Student: The target is the abasic site processing protein from Bacillaceae.

Target sequence: MCGRFSLTTELHKLEERFFLENAKNLEYQISYNIAPGQPILAIVQGEFKNRAGYLHWGLVPSFAKDKKIGYKMINARAETLHEKVSFRKLLERKRCIIPADGFYEWKKQNGEKKPIRFTQTNEQPFAFAGLWDRWVTKDEEMVSCTLVTTRPNKLVEGVHDRMPVILKEEHEKIWLSRQELTRSEISDMLQPFEADHMQAYEVSAVVNSPRNNGPECIESL

Starting binder sequence: NKEELMEELERNIEQYDFYDMYLENIEEELSPEDKEYFKKLEKIRSKYRKEYLRRKEKNDLSEEDYRELIKIFKELVKKAKKLADYYKKQQ

Predicted starting complex, target first:
Amino acid sequence: MCGRFSLTTELHKLEERFFLENAKNLEYQISYNIAPGQPILAIVQGEFKNRAGYLHWGLVPSFAKDKKIGYKMINARAETLHEKVSFRKLLERKRCIIPADGFYEWKKQNGEKKPIRFTQTNEQPFAFAGLWDRWVTKDEEMVSCTLVTTRPNKLVEGVHDRMPVILKEEHEKIWLSRQELTRSEISDMLQPFEADHMQAYEVSAVVNSPRNNGPECIESL
Amino acid sequence: NKEELMEELERNIEQYDFYDMYLENIEEELSPEDKEYFKKLEKIRSKYRKEYLRRKEKNDLSEEDYRELIKIFKELVKKAKKLADYYKKQQ
Repeated sequence: MCGRFSLTTELHKLEERFFLENAKNLEYQISYNIAPGQPILAIVQGEFKNRAGYLHWGLVPSFAKDKKIGYKMINARAETLHEKVSFRKLLERKRCIIPADGFYEWKKQNGEKKPIRFTQTNEQPFAFAGLWDRWVTKDEEMVSCTLVTTRPNKLVEGVHDRMPVILKEEHEKIWLSRQELTRSEISDMLQPFEADHMQAYEVSAVVNSPRNNGPECIESL
Repeated sequence: NKEELMEELERNIEQYDFYDMYLENIEEELSPEDKEYFKKLEKIRSKYRKEYLRRKEKNDLSEEDYRELIKIFKELVKKAKKLADYYKKQQ
């Protein structure tokens, strides 16, 4: 399960990196320790550039009768998305990007769980592949998302048996577009990110509690 | 008619896939026995969905075939929902 990440990149850098048309209107705050059930920053295609907004992390599909089940629906496995009726419709029209600059996984070693932070070697922000949906009842509206996961690359496999899909930059525009994508094109985009372009290091157990949101969460031990 | 039966089948497959996603996301919380049970449900779903898609492409499904598939997927939904509801009450 991929359930923790950081976005500490300044807004103007996100605007440039992801071509945002509405950055001035965002109430953006950095976070060292983003957890499930929070609103998280998501990016969708706009008219000429991209638009950013906040989505609940935990997918509540439009057909759901109860929003509470959505708190657990934080990941969708790339390997089976095409075969599941629930996700086929989202893959067609409700793709999004979730910007991040690092994610956390816990390595089991000698009965302990050690938090490991993964970043790009250049430490620049990157894009998780996401899917979103809008759930509406008489009294409520919720827009929510899930992160697409895949098998681990060589670096992550020493820590965890899943990793988030990180899109190659050349795939981001196509993923955000409204064009229909073949199963082969989707599968190609949802492959594990190259291990040689990532790095990993142990961080303090301070990150274990989602209430801790300081720079200590990203500091190397 | 076949069209109505196909739509009912697709709805049941969609309902199963919803509970399947929930169970996947809580897989680490499942007991070993419930993990094995979930794997069995996934194998049954995979088998009959493959058969359905293959036969649908060839247009060789009768109304009786659709009713049989609906029965199978309704039972899968019932089992997956029961398992998911057990764990949901613990949230």

All structures and outcomes here are computed predictions, with nothing measured in a lab.

Would D17Y+R45E be a step backward for this binder?

Tutor: Yes, predicted binding worsens. Binder D17 hydrogen-bonds to the backbone of target V85, whereas tyrosine bonds to that of target E83. Binder position 45 loses its own bond to that E83 backbone, so either mutation could be responsible.

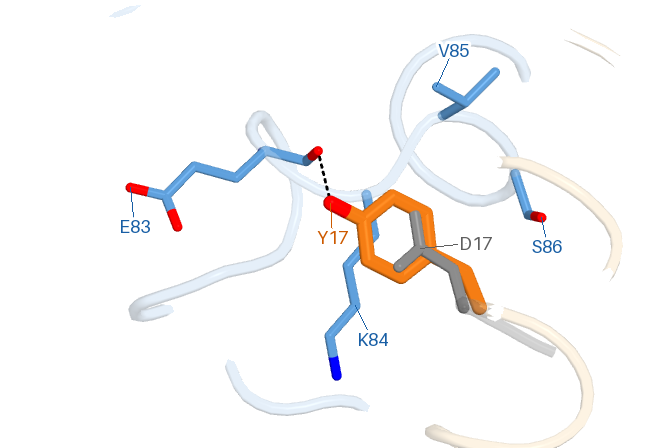
D17Y beside target E83, K84, V85 and S86, with the old side chain gray, the new one orange and target residues blue. Throughout, dashed lines are the polar contacts of just the one model drawn; the description keeps to bonds found in a majority of the models.

Student: Would M21N+E57D make a stronger or a weaker candidate?

Tutor: Much stronger, the prediction suggests, and it becomes the running best. Binder M21 rests against target L59, M73, F87 and T146. Asparagine keeps M73 and F87 and adds a hydrogen bond to the target's N75 backbone. That bond plausibly explains the gain, since binder position 57 makes no lasting contact, but neither mutation appears alone.

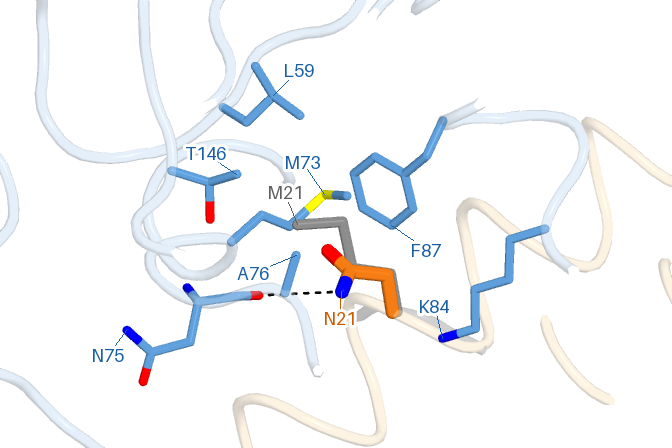
M21N among target L59, M73, N75, F87 and T146.

Student: With E14W+Y22W added, would the complex be more or less stable?

Tutor: Far less stable, as modelled. Both tryptophans keep their predecessors' partners, and binder W22 even gains a hydrogen bond to the target's I69 backbone. Binder K88 loses a salt bridge to target D66, but the contacts hardly explain so large a drop.

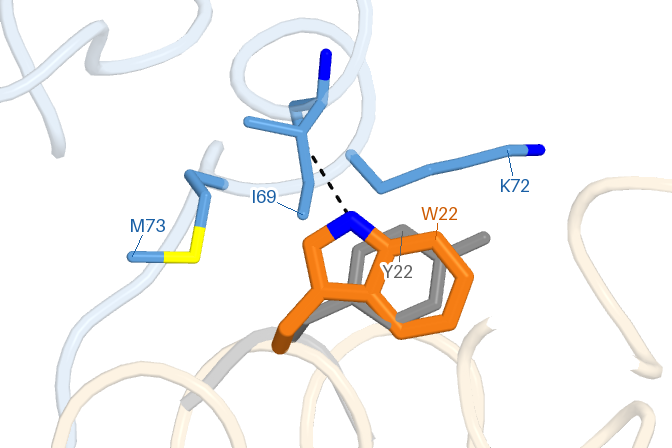
Y22W beside target I69, K72 and M73.

Student: Suppose Q15K+N21L goes in. What happens to binding?

Tutor: It is predicted to fall sharply. Leucine still touches target M73 and F87, but its side chain cannot hydrogen-bond to the N75 backbone. The new lysine also sits near target K65, which may repel it.

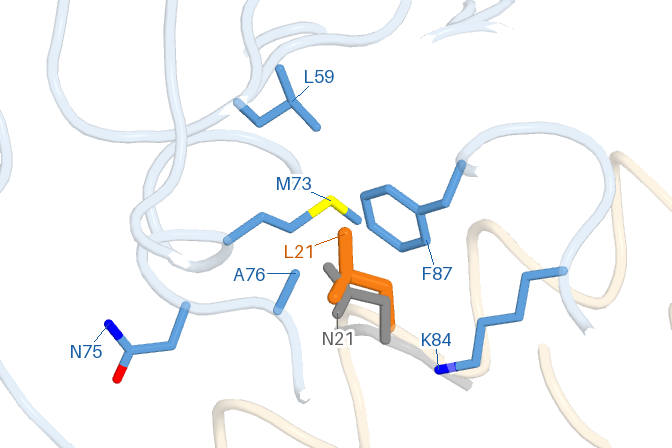
N21L among target M73, N75, A76 and F87.

Student: True or false: relative to the running best, N21M+E27I would favor binding.

Tutor: False; it is expected to disfavor binding strongly. Methionine regains target L59 and T146 but gives up the N75 backbone bond, while the binder's E27 salt bridge to target R77 disappears. Extra nonpolar contact apparently cannot replace these polar links.

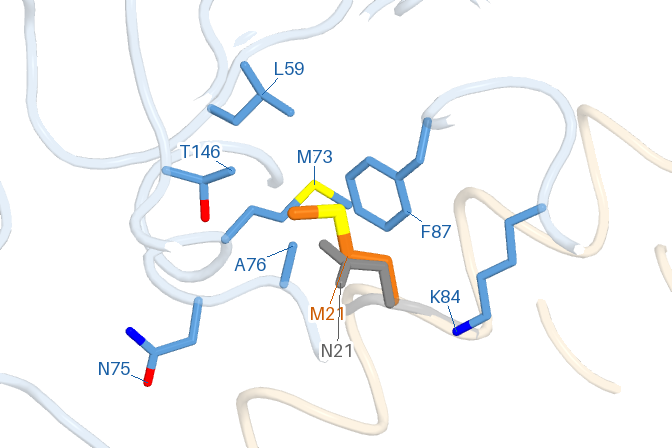
N21M among target L59, M73, N75, F87 and T146.

Student: Would E24Q+E28L be a step backward?

Tutor: Yes, a large one in predicted binding. Binder E24 lies against target R77 and forms a salt bridge with target K84; neutral glutamine offers only a hydrogen bond to that lysine. Binder E28 merely grazes the target, so the lost charge at 24 is the likelier cause.

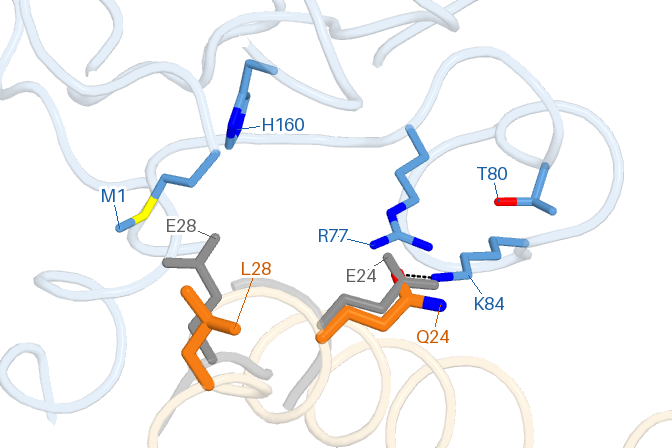
E24Q+E28L near target M1, R77, K84 and H160.

Student: Is the E10W+E29Q design a stronger or a weaker candidate?

Tutor: Neither; it is predicted to be about equivalent, and the running best stays. Salt bridges to target R88 and K72 go, while the tryptophan settles against target V85 and R88. The new packing may offset the losses, or those bridges may matter little.

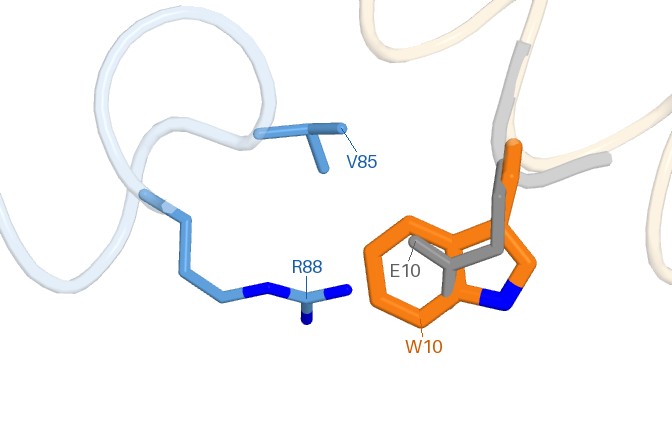
E10W beside target V85 and R88.

Student: If K39E+R49E went in, would the complex be more or less stable?

Tutor: More stable by prediction, so both mutations join the running best. Binder R49 sits near the similarly positive target R88. Glutamate removes that likely repulsion, lies along target E83 to V85, and hydrogen-bonds to the backbone of V85 instead of E83. Binder E10 and E14 also gain salt bridges to target K89. Binder position 39 has no steady partner, making R49E the likelier contributor.

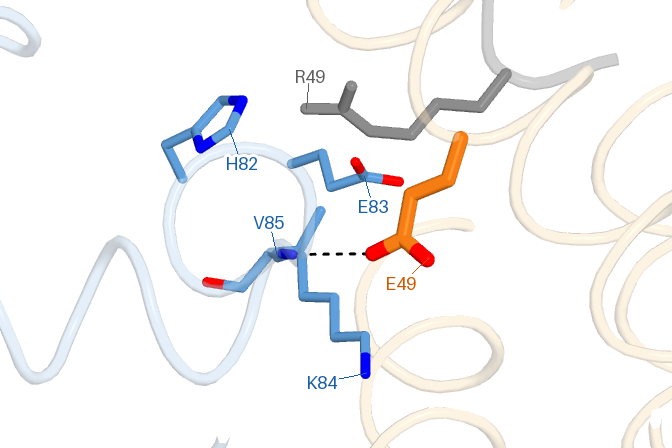
R49E beside target H82, E83, K84 and V85.

Student: What happens to binding with N21H+L53P?

Tutor: Predicted binding decreases. Histidine preserves asparagine's contacts, including the bond to the target's N75 backbone. Proline loses leucine's contacts with target E83, V85 and R88 and may distort the binder's second helix, so suspicion falls mainly there.

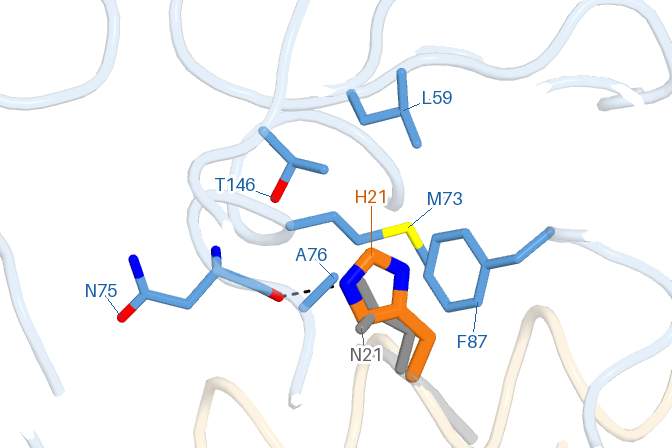
N21H among target M73, N75 and F87.

Student: True or false: D17S+D85E would favor binding over the running best.

Tutor: False; modelled binding is far weaker. Binder D17 touches target K84 and hydrogen-bonds to the target's V85 and S86 backbones and S86 side chain. The shorter serine keeps only the side-chain bond. Binder D85 scarcely reaches target I69, so its replacement probably matters less.

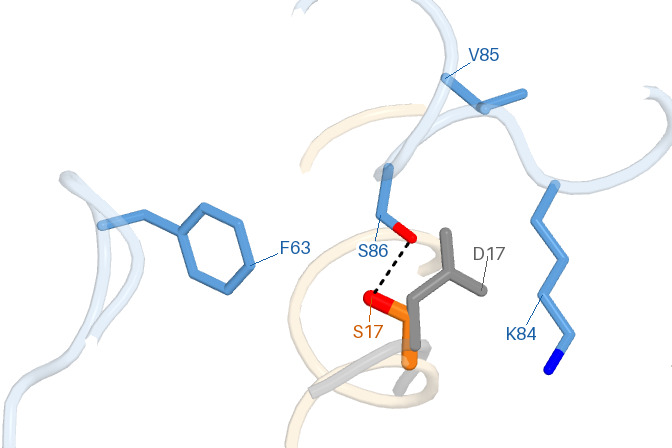
D17S beside target K84, V85 and S86.

Student: Would E14R+E29L set the binder back?

Tutor: Yes, computed binding worsens. Binder E14 pairs with target K89, and arginine turns that attraction into probable repulsion while losing touch with target S86. Binder E29 has only a glancing contact with target K72 to lose.

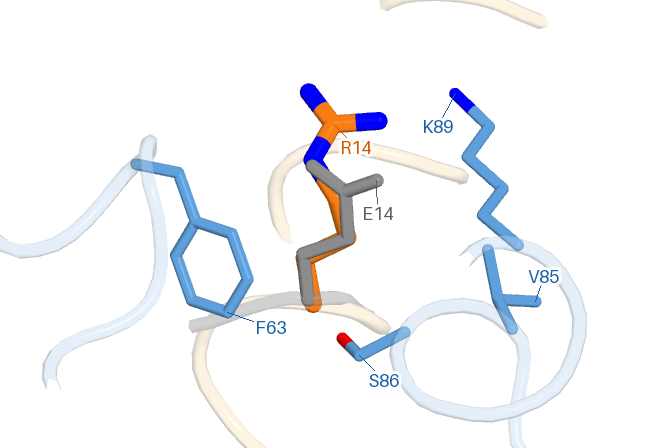
E14R near target F63, S86 and K89.

Student: Would E14K+F18D give a stronger or a weaker candidate?

Tutor: Much weaker, according to the prediction. Binder F18 covers a nonpolar target patch of P61, F63, A64, I69, G70 and M73. Aspartate finds hydrogen bonds to target S62 and S86 but abandons most of that patch, which probably suits a charge poorly. E14K also removes a salt bridge to target K89.

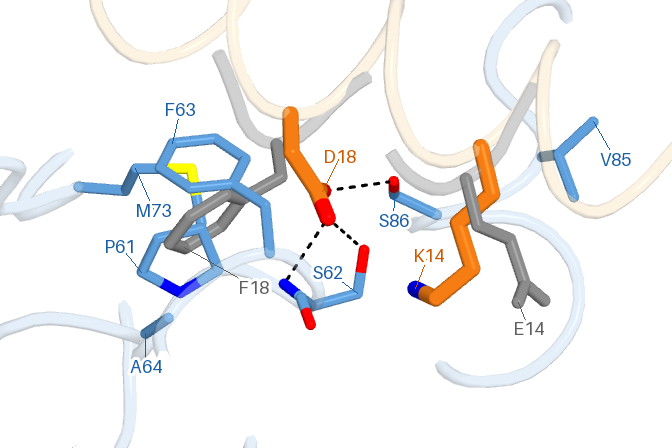
E14K+F18D near target P61, S62, F63, M73 and S86.

Student: Would E10N+F18A leave the complex more or less stable?

Tutor: Far less stable, as predicted. Alanine reaches only F63 in that target patch, suggesting that size matters as well as nonpolar character. E10N also costs a salt bridge to target K89, so the blame may be shared.

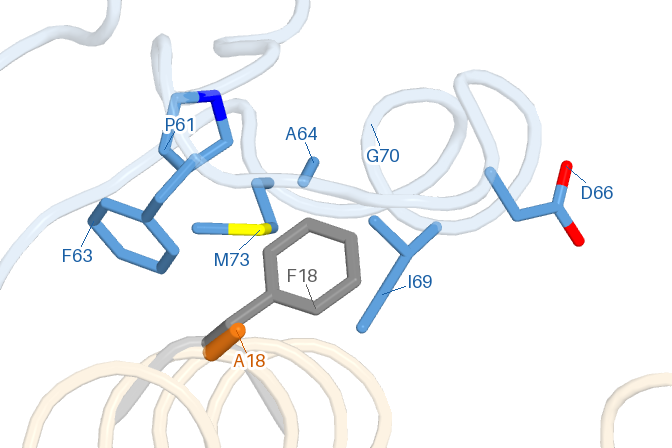
F18A facing target P61, F63, A64, I69 and M73.

Student: Say I13L+D17I is introduced. How does binding respond?

Tutor: It is expected to drop steeply. In the running best, binder I13 leans on target V85, and binder D17 supplies hydrogen bonds that isoleucine's side chain cannot. This design cannot be placed reliably on the target, however, so its contacts are unknown and the explanation is tentative.

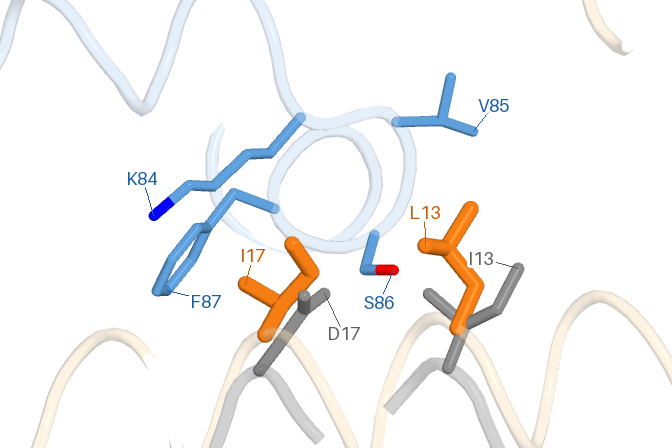
I13L+D17I with target K84, V85, S86 and F87.

Student: True or false: M6I+D20A would improve on the running best.

Tutor: False; predicted binding weakens. Alanine removes the salt bridge from binder D20 to target K84. That is the probable cause, since neither side chain at binder position 6 engages the target steadily.

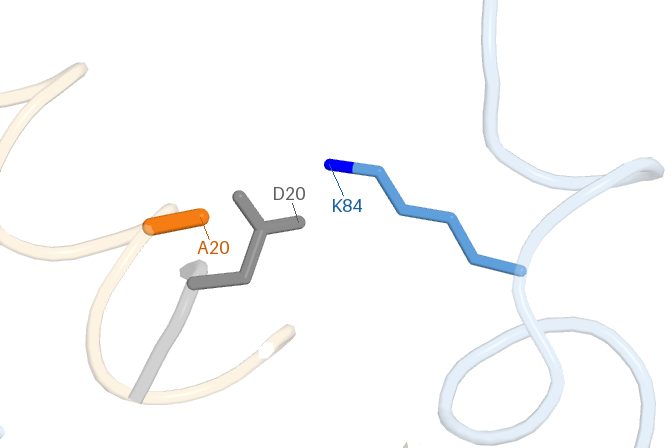
D20A beside target K84.

Student: Is N21I+Y52F a step backward?

Tutor: Yes, modelled binding worsens greatly. Isoleucine touches target M73, K84 and F87 but, like leucine and methionine, lacks the N75 backbone bond, which again looks important. Either ring at binder position 52 contacts target V85, though binder E10 loses its hold on target V85 and K89.

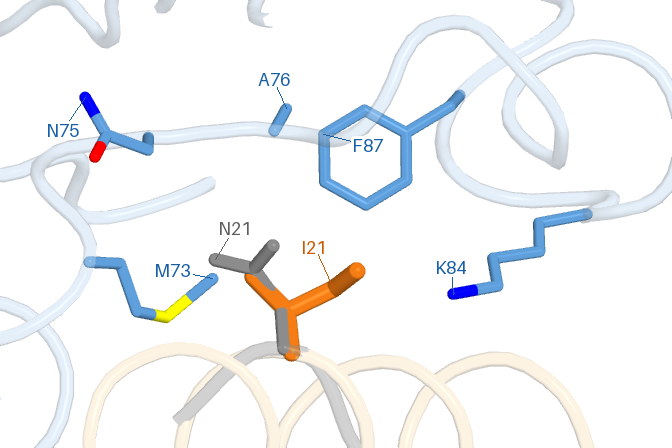
N21I among target M73, N75, K84 and F87.

Student: Would D17N+F18M be a stronger or a weaker candidate?

Tutor: Stronger, the prediction says, and it becomes the running best. Asparagine keeps aspartate's hydrogen bonds to target V85 and S86, so the charge appears dispensable. Flexible methionine covers nearly the same nonpolar patch as phenylalanine, and binder K50 gains a salt bridge to target E83. A few other contacts lapse, and the gain cannot be assigned to either mutation.

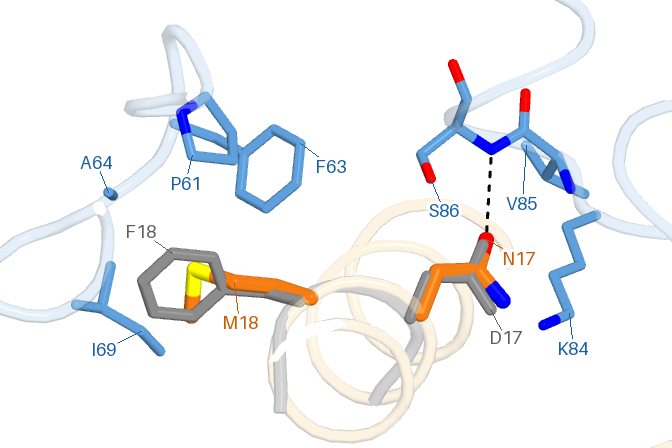
D17N+F18M near target P61, F63, I69, V85 and S86.

Student: With E10W+N25D, would the complex be more or less stable?

Tutor: Much less stable, as computed. Binder N25 nestles against target K72, M73 and N75, hydrogen-bonding to the N75 backbone. Aspartate loses all of this and touches target M1 instead. The tryptophan gives up a salt bridge to target K89, but E10W is tolerated alongside E29Q in an earlier design, so N25D is the likelier cause.

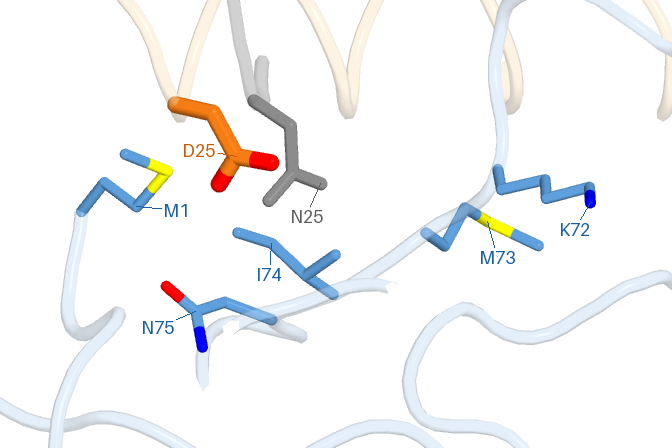
N25D near target M1, K72, M73 and N75.

Student: Which design is best overall?

Tutor: The one carrying D17N+F18M+M21N+K39E+R49E+E57D. It is predicted to bind far better than the start, with a confidently modelled interface.

Its sequence: NKEELMEELERNIEQYNMYDNYLENIEEELSPEDKEYFEKLEKIRSKYEKEYLRRKDKNDLSEEDYRELIKIFKELVKKAKKLADYYKKQQ

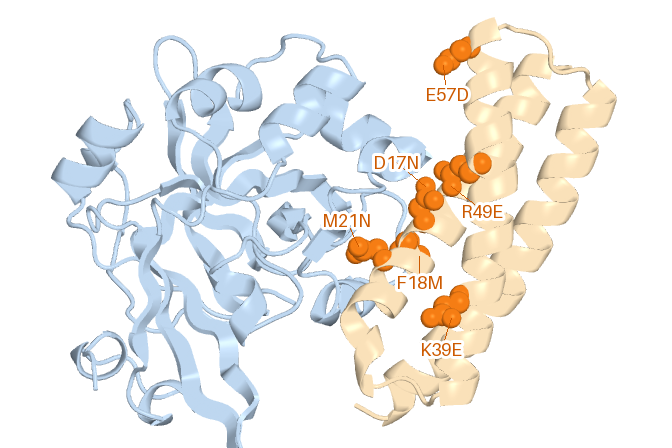
The final complex, with the target pale blue, the binder pale orange and side chains that differ from the start as orange spheres.

Student: What does this target want from a binder?

Tutor: The predictions favor a first helix that hydrogen-bonds to the target's backbone: asparagine or aspartate at binder position 17 for target V85 and S86, and asparagines at 21 and 25 for target N75. Binder position 18 suits a sizeable nonpolar side chain, methionine or phenylalanine, over the patch around target F63 and I69.

They also favor acidic binder residues facing the target's positive ones: 20 and 24 for K84, 27 for R77, and 14 for K89. On the binder's second helix, they lean toward glutamate at 49 and leucine at 53.

They disfavor designs with nonpolar side chains at binder position 21, serine, tyrosine or isoleucine at 17, alanine or aspartate at 18, aspartate at 25, positive charge at 14 or 49, paired tryptophans at 14 and 22, or proline at 53. Because the mutations come in pairs, each single-position preference remains an inference.